The starting design was a 63-residue minibinder modeled against a Helicobacter glycosyltransferase. All structures and binding outcomes here were computed, and none was measured in an experiment.

Starting design: MSEKEELKKLAKKLFENEEEINKVIEENGMIADGFLVELAPVHFKDDPDDDGKPDYGFLIKVN

Target: MQLPLISVITVVYNDITHIVETLDSVTAQDYPQIEYIIIDGASNDGTREKIMEYIVSNAVVDSRENTESQSRIYLTATHREKNFTFKFLSEADSGIYDAMNKGIDLATGEWCNFMNCGDRFYSSNTILELFTRFFVMCGGGGSSS

In silico complex, binder last:
Amino acid sequence: MQLPLISVITVVYNDITHIVETLDSVTAQDYPQIEYIIIDGASNDGTREKIMEYIVSNAVVDSRENTESQSRIYLTATHREKNFTFKFLSEADSGIYDAMNKGIDLATGEWCNFMNCGDRFYSSNTILELFTRFFVMCGGGGSSS
Amino acid sequence: MSEKEELKKLAKKLFENEEEINKVIEENGMIADGFLVELAPVHFKDDPDDDGKPDYGFLIKVN
Repeated sequence: MQLPLISVITVVYNDITHIVETLDSVTAQDYPQIEYIIIDGASNDGTREKIMEYIVSNAVVDSRENTESQSRIYLTATHREKNFTFKFLSEADSGIYDAMNKGIDLATGEWCNFMNCGDRFYSSNTILELFTRFFVMCGGGGSSS
Repeated sequence: MSEKEELKKLAKKLFENEEEINKVIEENGMIADGFLVELAPVHFKDDPDDDGKPDYGFLIKVN
């Protein structure tokens, strides 16, 4: 069974107190194919730096593109142990929907999910159970007979 | 309009109505604006833990 690539999108602005629990929730998923997109609205409370620190501790940086002023940072990375990628964009935005749109523009997965800062998946197997249950429940590849 | 532009419209619509949708959630997926939408159990920000029933976030099938 080939499980689809899921693009998980987290948007955040100045929320240093919640960002790590959301990052942990997504990174802890046992689902094998995640593209994790994190859109920061140019936070100035430590959120931007915390996200970059988090990515570097879990992943090998593949590319980094910054404007000269550092007003925009775009960083991609591959998790050291999983088929899991990070795409981090930090730049000013005009609100949550603008940030969500930027996430959609970066997404390449067959499915998109919004896991905004402070929210978290119910468990570490939430995504896998959905697609395992969905496949069986819908009878897509596995007839009950 | 491109599929990504339609997806942006749907995402905004779902997010704007998220609380109302959560009140009436069924276990089955739904079709919205030509996209298949599945529901994943989540905890929303600062939710003190549940009343035995999760809240739901959206997964939208793009392709």

The binder's first helix lay along the target helix spanning I96 to D105. Its third strand paired with the target backbone around E110 and C112, while its second strand ran from target W111 to Y122. The loop after that second strand reached target D119, H18 and D15.

Round 1 combined K12E, F44Y and K45Y. Binder K12 had rested on target Y97 and binder F44 on target D119, while binder K45 formed a salt bridge with target D15. The swaps likely disfavored complex formation by a wide margin, and the start remained the running best. The variant could not be placed reliably, so its contacts were unknown and no single swap could be blamed.

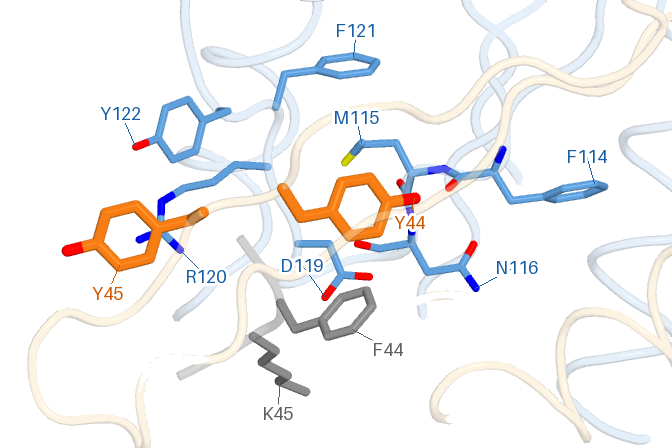
F44Y and K45Y overlaid on the earlier pose near target D119, R120 and F121, with old side chains gray, new ones orange and target residues blue. Here and below, any dashes link polar atoms that lie close in one sampled model; the discussion ignores those that don't recur across predictions.

Round 2 tried K45E alone. Besides pairing with target D15, this loop lysine had touched target H18 and G118 and made a backbone hydrogen bond to D119. K45E made for a far worse predicted binder and was dropped. No dependable pose emerged, but replacing a salt bridge with repulsion between carboxylates would plausibly explain the loss.

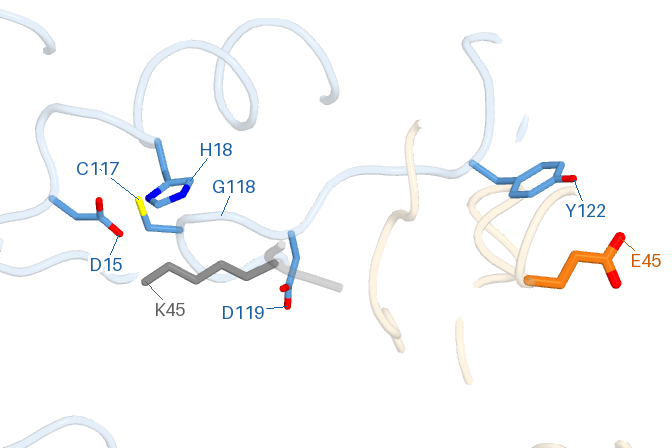
K45E overlaid on the earlier pose beside target D15, H18 and D119.

Round 3 made L36Q in the second strand, where the leucine had lain against target W111 and F134. The swap appeared to impair modeled binding and was not kept. The glutamine still reached W111 but lost F134, suggesting that a polar amide suited this aromatic patch less well.

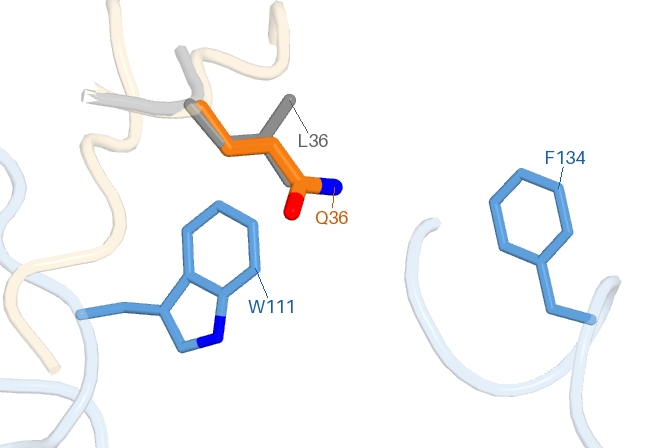
L36Q beside target W111 and F134.

Round 4 introduced F15E in the first helix, whose phenyl ring had nestled among target I96, Y97 and M100. Under F15E, predicted affinity moved downward, and the start stayed in place. The glutamate retained only M100, probably because a charged group was a poor cover for this hydrophobic surface.

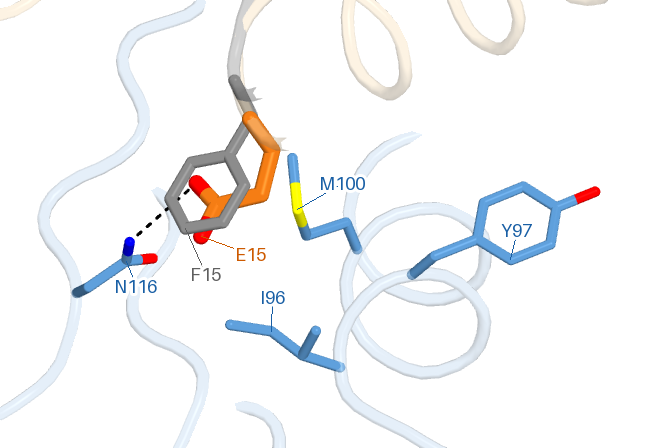
F15E among target I96, Y97 and M100.

Round 5 joined E3K, F58L and N63A. Binder E3 had no lasting target contact, F58 made a backbone hydrogen bond to target N113, and the binder's terminal N63 grazed target E110. The resulting interface was likely better than that of the running best, and all three swaps were carried forward.

Binder K3 stayed unengaged and L58 kept the backbone bond, while A63 settled against target E110 and bonded to it backbone to backbone. Elsewhere, binder E16 gained a hydrogen bond to target Y97. Longer strand pairing was a plausible reason for the gain, though N63A was not tested alone.

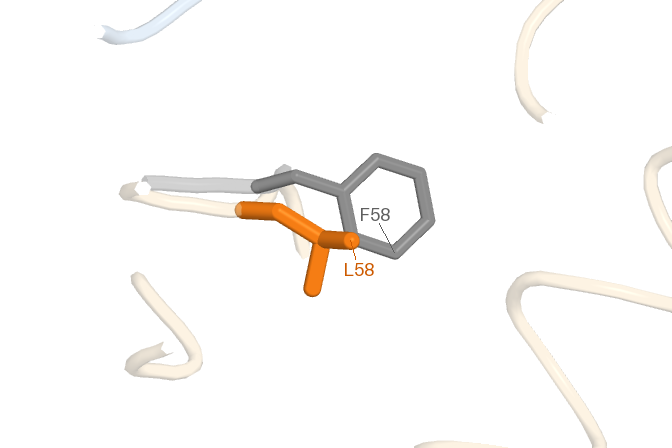
F58L, with no target residue close enough to draw.

Round 6 tried L7F, A40L and F44Q. Binder L7 had contacted target I104 and C112; binder A40 only brushed target T126 and L130, as binder F44 did target G118 and D119. What the swaps did, basically, was leave predicted binding about as it was, so they were not adopted.

The new F7 kept the same partners, L40 pressed against target N113, T126 and L130, and Q44 met target D119. Binder L59 meanwhile lost N113 and L130, so the larger residue at 40 may simply have taken over its neighbor's contacts.

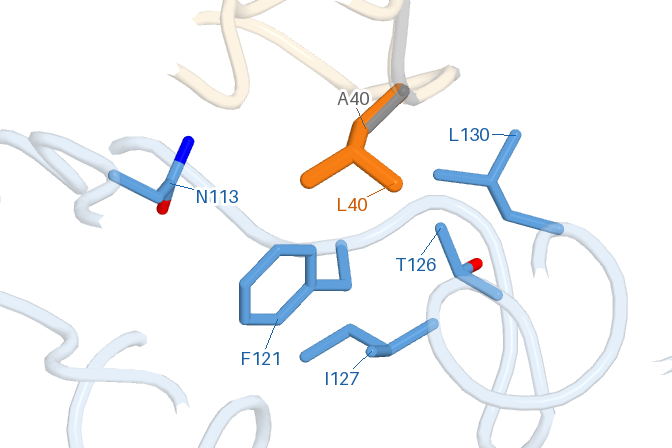
A40L near target N113, F121, T126 and L130.

Round 7 made V42A in the second strand, where the valine had leaned on target F121. The swap likely disfavored complex formation strongly and was discarded. The alanine only skimmed target M115, R120, F121 and Y122, and binder L59 and V62 lost contacts too. The branched valine may have helped seat both strands.

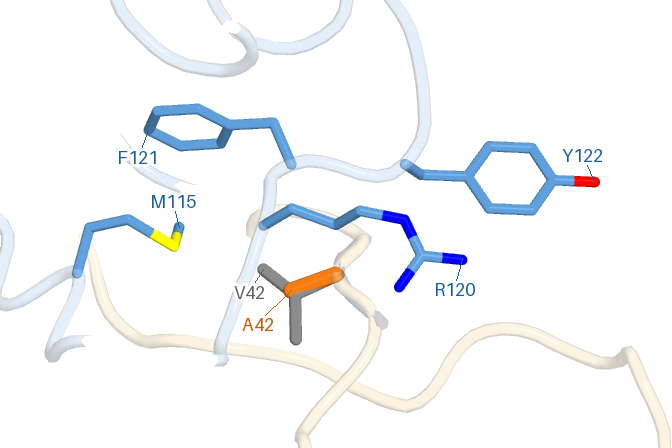
V42A among target M115, R120, F121 and Y122.

Round 8 combined K4Y, D50H and I60E. Binder K4 had hydrogen-bonded to the target backbone at I104, D105 and A107. Binder D50 lightly touched target Y122, and binder I60 paired with the backbone of target C112. The set made for a much worse binder in the prediction and was set aside.

No trustworthy pose was available to explain it. Possible causes included removing a lysine that capped the end of the target helix and putting a charge into the paired strand.

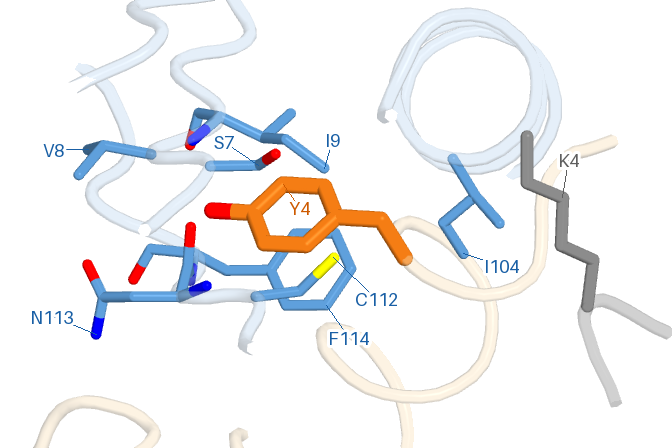
K4Y overlaid on the earlier pose near target I104, C112 and F114.

Round 9 brought L36F, D46A and I60V. Binder L36 had sat on target W111, D46 had a glancing contact with target H18, and I60 held its backbone bond to target C112. Together the swaps appeared to impair computed binding, leaving the running best unchanged. F36 and V60 preserved those contacts, while A46 no longer reached H18. So small a change did not clearly explain the decline.

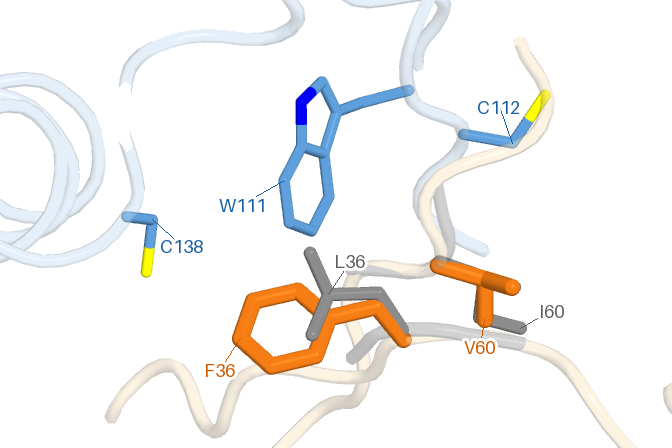
I60V and L36F near target W111, C112 and C138.

Round 10 tested E27K, A40V and L58F, the last restoring the original residue. Binder E27, in the second helix, had no stable partner on the target; A40 just reached target T126 and L130, and binder L58 made the backbone bond to target N113. The modeled interface came out better than that of the running best, and this variant took its place.

K27 remained free of the target and F58 kept the bond. V40 fitted against target F121 and L130, and binder D49 gained a salt bridge with target R120, although binder E16 let go of target Y97. Valine may have filled a hydrophobic gap without displacing binder L59 as leucine seemed to, but its share of the gain was not isolated.

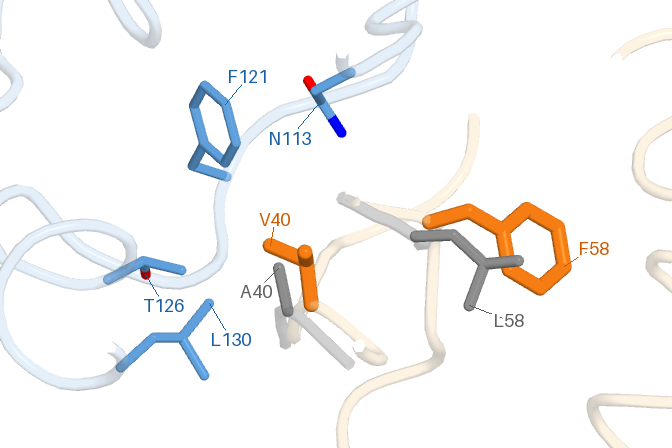
A40V and L58F with target N113, F121, T126 and L130.

Round 11 made E6R, at a first-helix position with no persistent target contact. Under E6R, predicted affinity moved upward, and the swap was kept. The arginine found no steady partner either. However, binder E5 no longer sat near the like-charged target D105, and binder E16 regained its hydrogen bond to target Y97. The benefit was probably indirect, perhaps through a better charge balance along the helix.

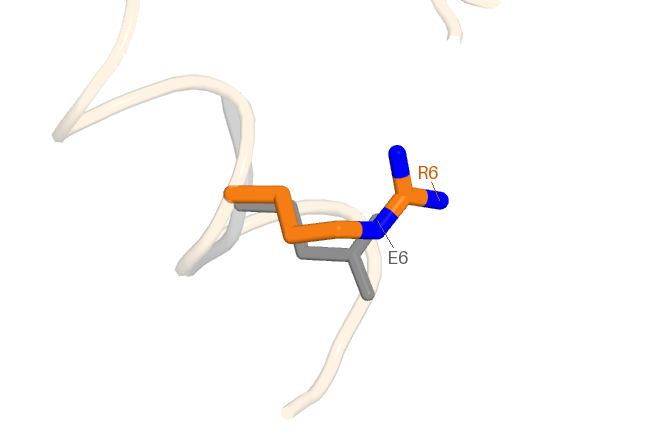
E6R, with no target residue near enough to show.

Round 12 combined F15H, D49N and A63T. Binder F15 had covered target I96, Y97 and M100, D49 paired with target R120, and A63 both touched and bonded to target E110. The net effect was to reduce predicted binding, and the swaps were dropped.

H15 lost M100, N49 traded the salt bridge for a hydrogen bond, and T63 kept only the backbone bond. Binder K4 also lost its bonds to the target helix. Any of these could have contributed.

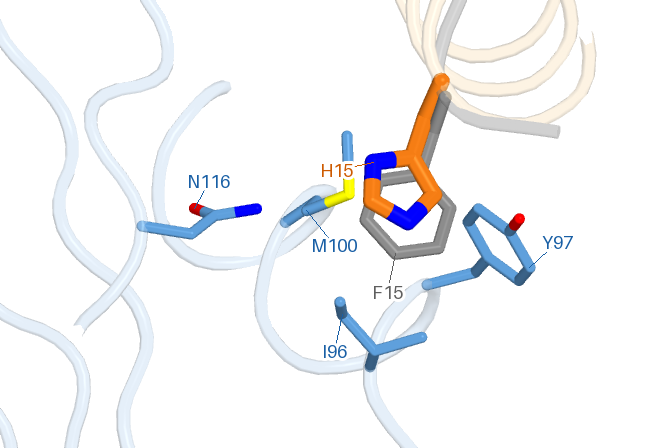
F15H beside target I96, Y97 and M100.

Round 13 tried F44K in the loop, where the phenylalanine by then made a backbone hydrogen bond to target R120. The swap likely left complex formation about the same and was not retained. The lysine formed a salt bridge with target D119, perhaps gaining little because such pairs must compete with water. This tolerance also made F44Y a less likely culprit in round 1.

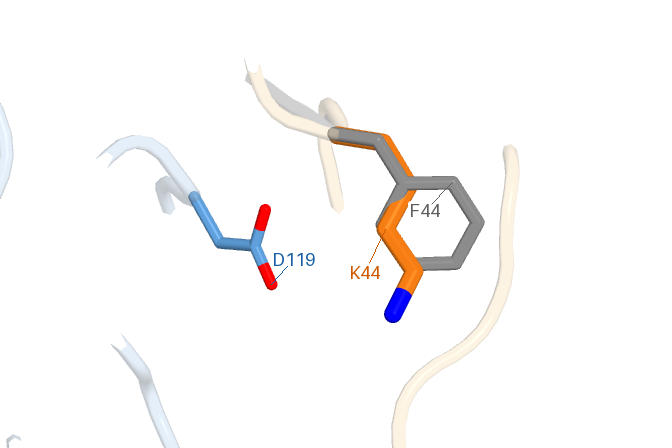
F44K next to target D119.

Round 14 introduced K4E, K12P and K61L. Binder K4 had bonded to the backbone of target I104 and D105, K12 lay on target Y97, and K61 rested on target W111 while forming a salt bridge with target E110. The trio made for a far worse predicted binder and was rejected.

E4 scarcely reached I104, P12 still met Y97, and L61 kept W111 without the salt bridge. Glutamate cannot donate lysine's hydrogen bonds, and proline tends to disrupt helices, so several penalties may have added up.

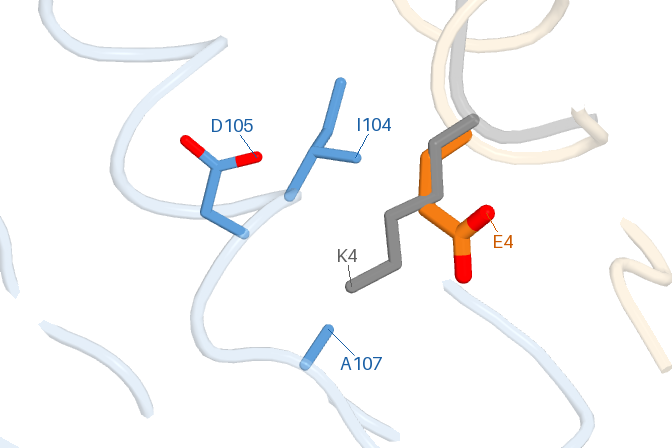
K4E near target I104, D105 and A107.

Round 15 applied F15E to the current running best, in which the ring still contacted target I96, Y97 and M100. It appeared to impair modeled binding severely and was again dropped. The glutamate touched Y97 and M100 but not I96, and binder E16 lost its hydrogen bond to Y97. As in round 4, charge seemed ill suited to this patch.

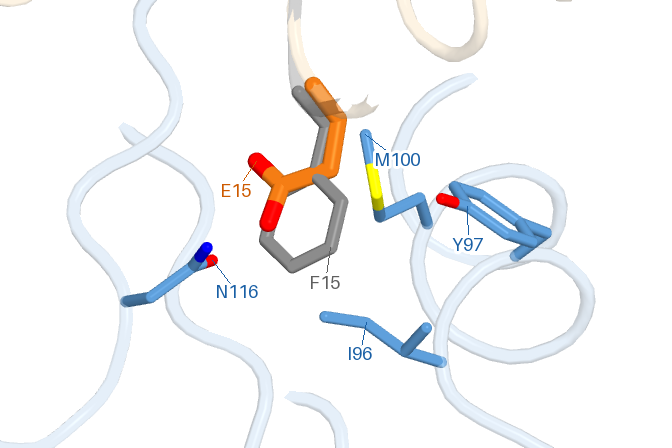
F15E with target I96, Y97, M100 and N116.

Round 16 combined F15E, H43K and K45P. Binder F15 had occupied the same patch, and H43 lay against target R120 and Y122, pairing with the R120 backbone. Binder K45 engaged target D15, H18, G118 and D119. Under these swaps, predicted affinity fell steeply, and the running best stood.

E15 again lost I96, whereas K43 preserved the histidine's contacts. P45 touched G118 and D119 but gave up H18, the salt bridge and the backbone bond. The earlier single swaps pointed to positions 15 and 45 as the likelier causes.

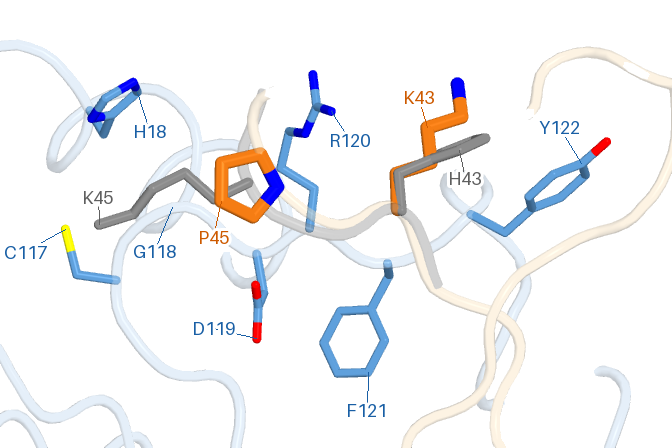
H43K and K45P near target H18, G118, D119, R120 and Y122.

The best design overall came from round 11 and carried E3K, E6R, E27K, A40V and N63A. It was predicted to bind far better than the start, with a confidently modeled interface.

Final design: MSKKERLKKLAKKLFENEEEINKVIEKNGMIADGFLVELVPVHFKDDPDDDGKPDYGFLIKVA

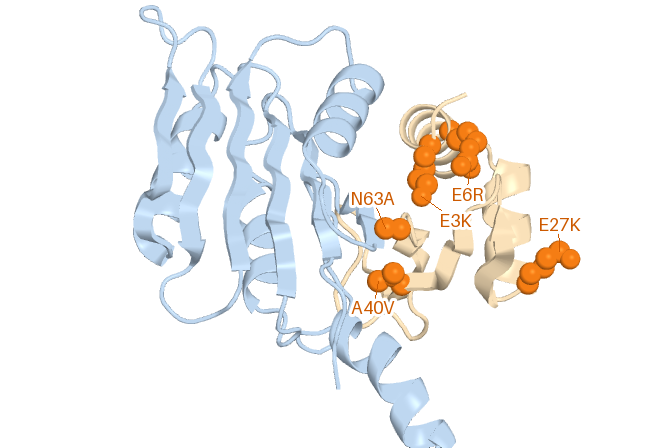
The whole final complex, with the target pale blue, the binder pale orange and side chains that differ from the start as orange spheres.

The predictions favored a binder that paired its backbone with target E110, C112, R120 and Y122 and covered the nearby hydrophobic patches. Single swaps gave the firmest support to four binder positions: phenylalanine at 15 for target I96, Y97 and M100; leucine at 36 for target W111; valine at 42 near target F121; and lysine at 45 for target D15. Arginine was also preferred to glutamate at 6, without direct contact.

Grouped swaps more tentatively favored binder lysines at 4 and 61, a compact branched residue at 40, aspartate at 49 and alanine at 63. Position 44 was tolerant, and an added salt bridge there brought no evident gain. The changes to avoid, on these predictions, were an acid at 15 or 45, a polar amide at 36 and a smaller side chain at 42.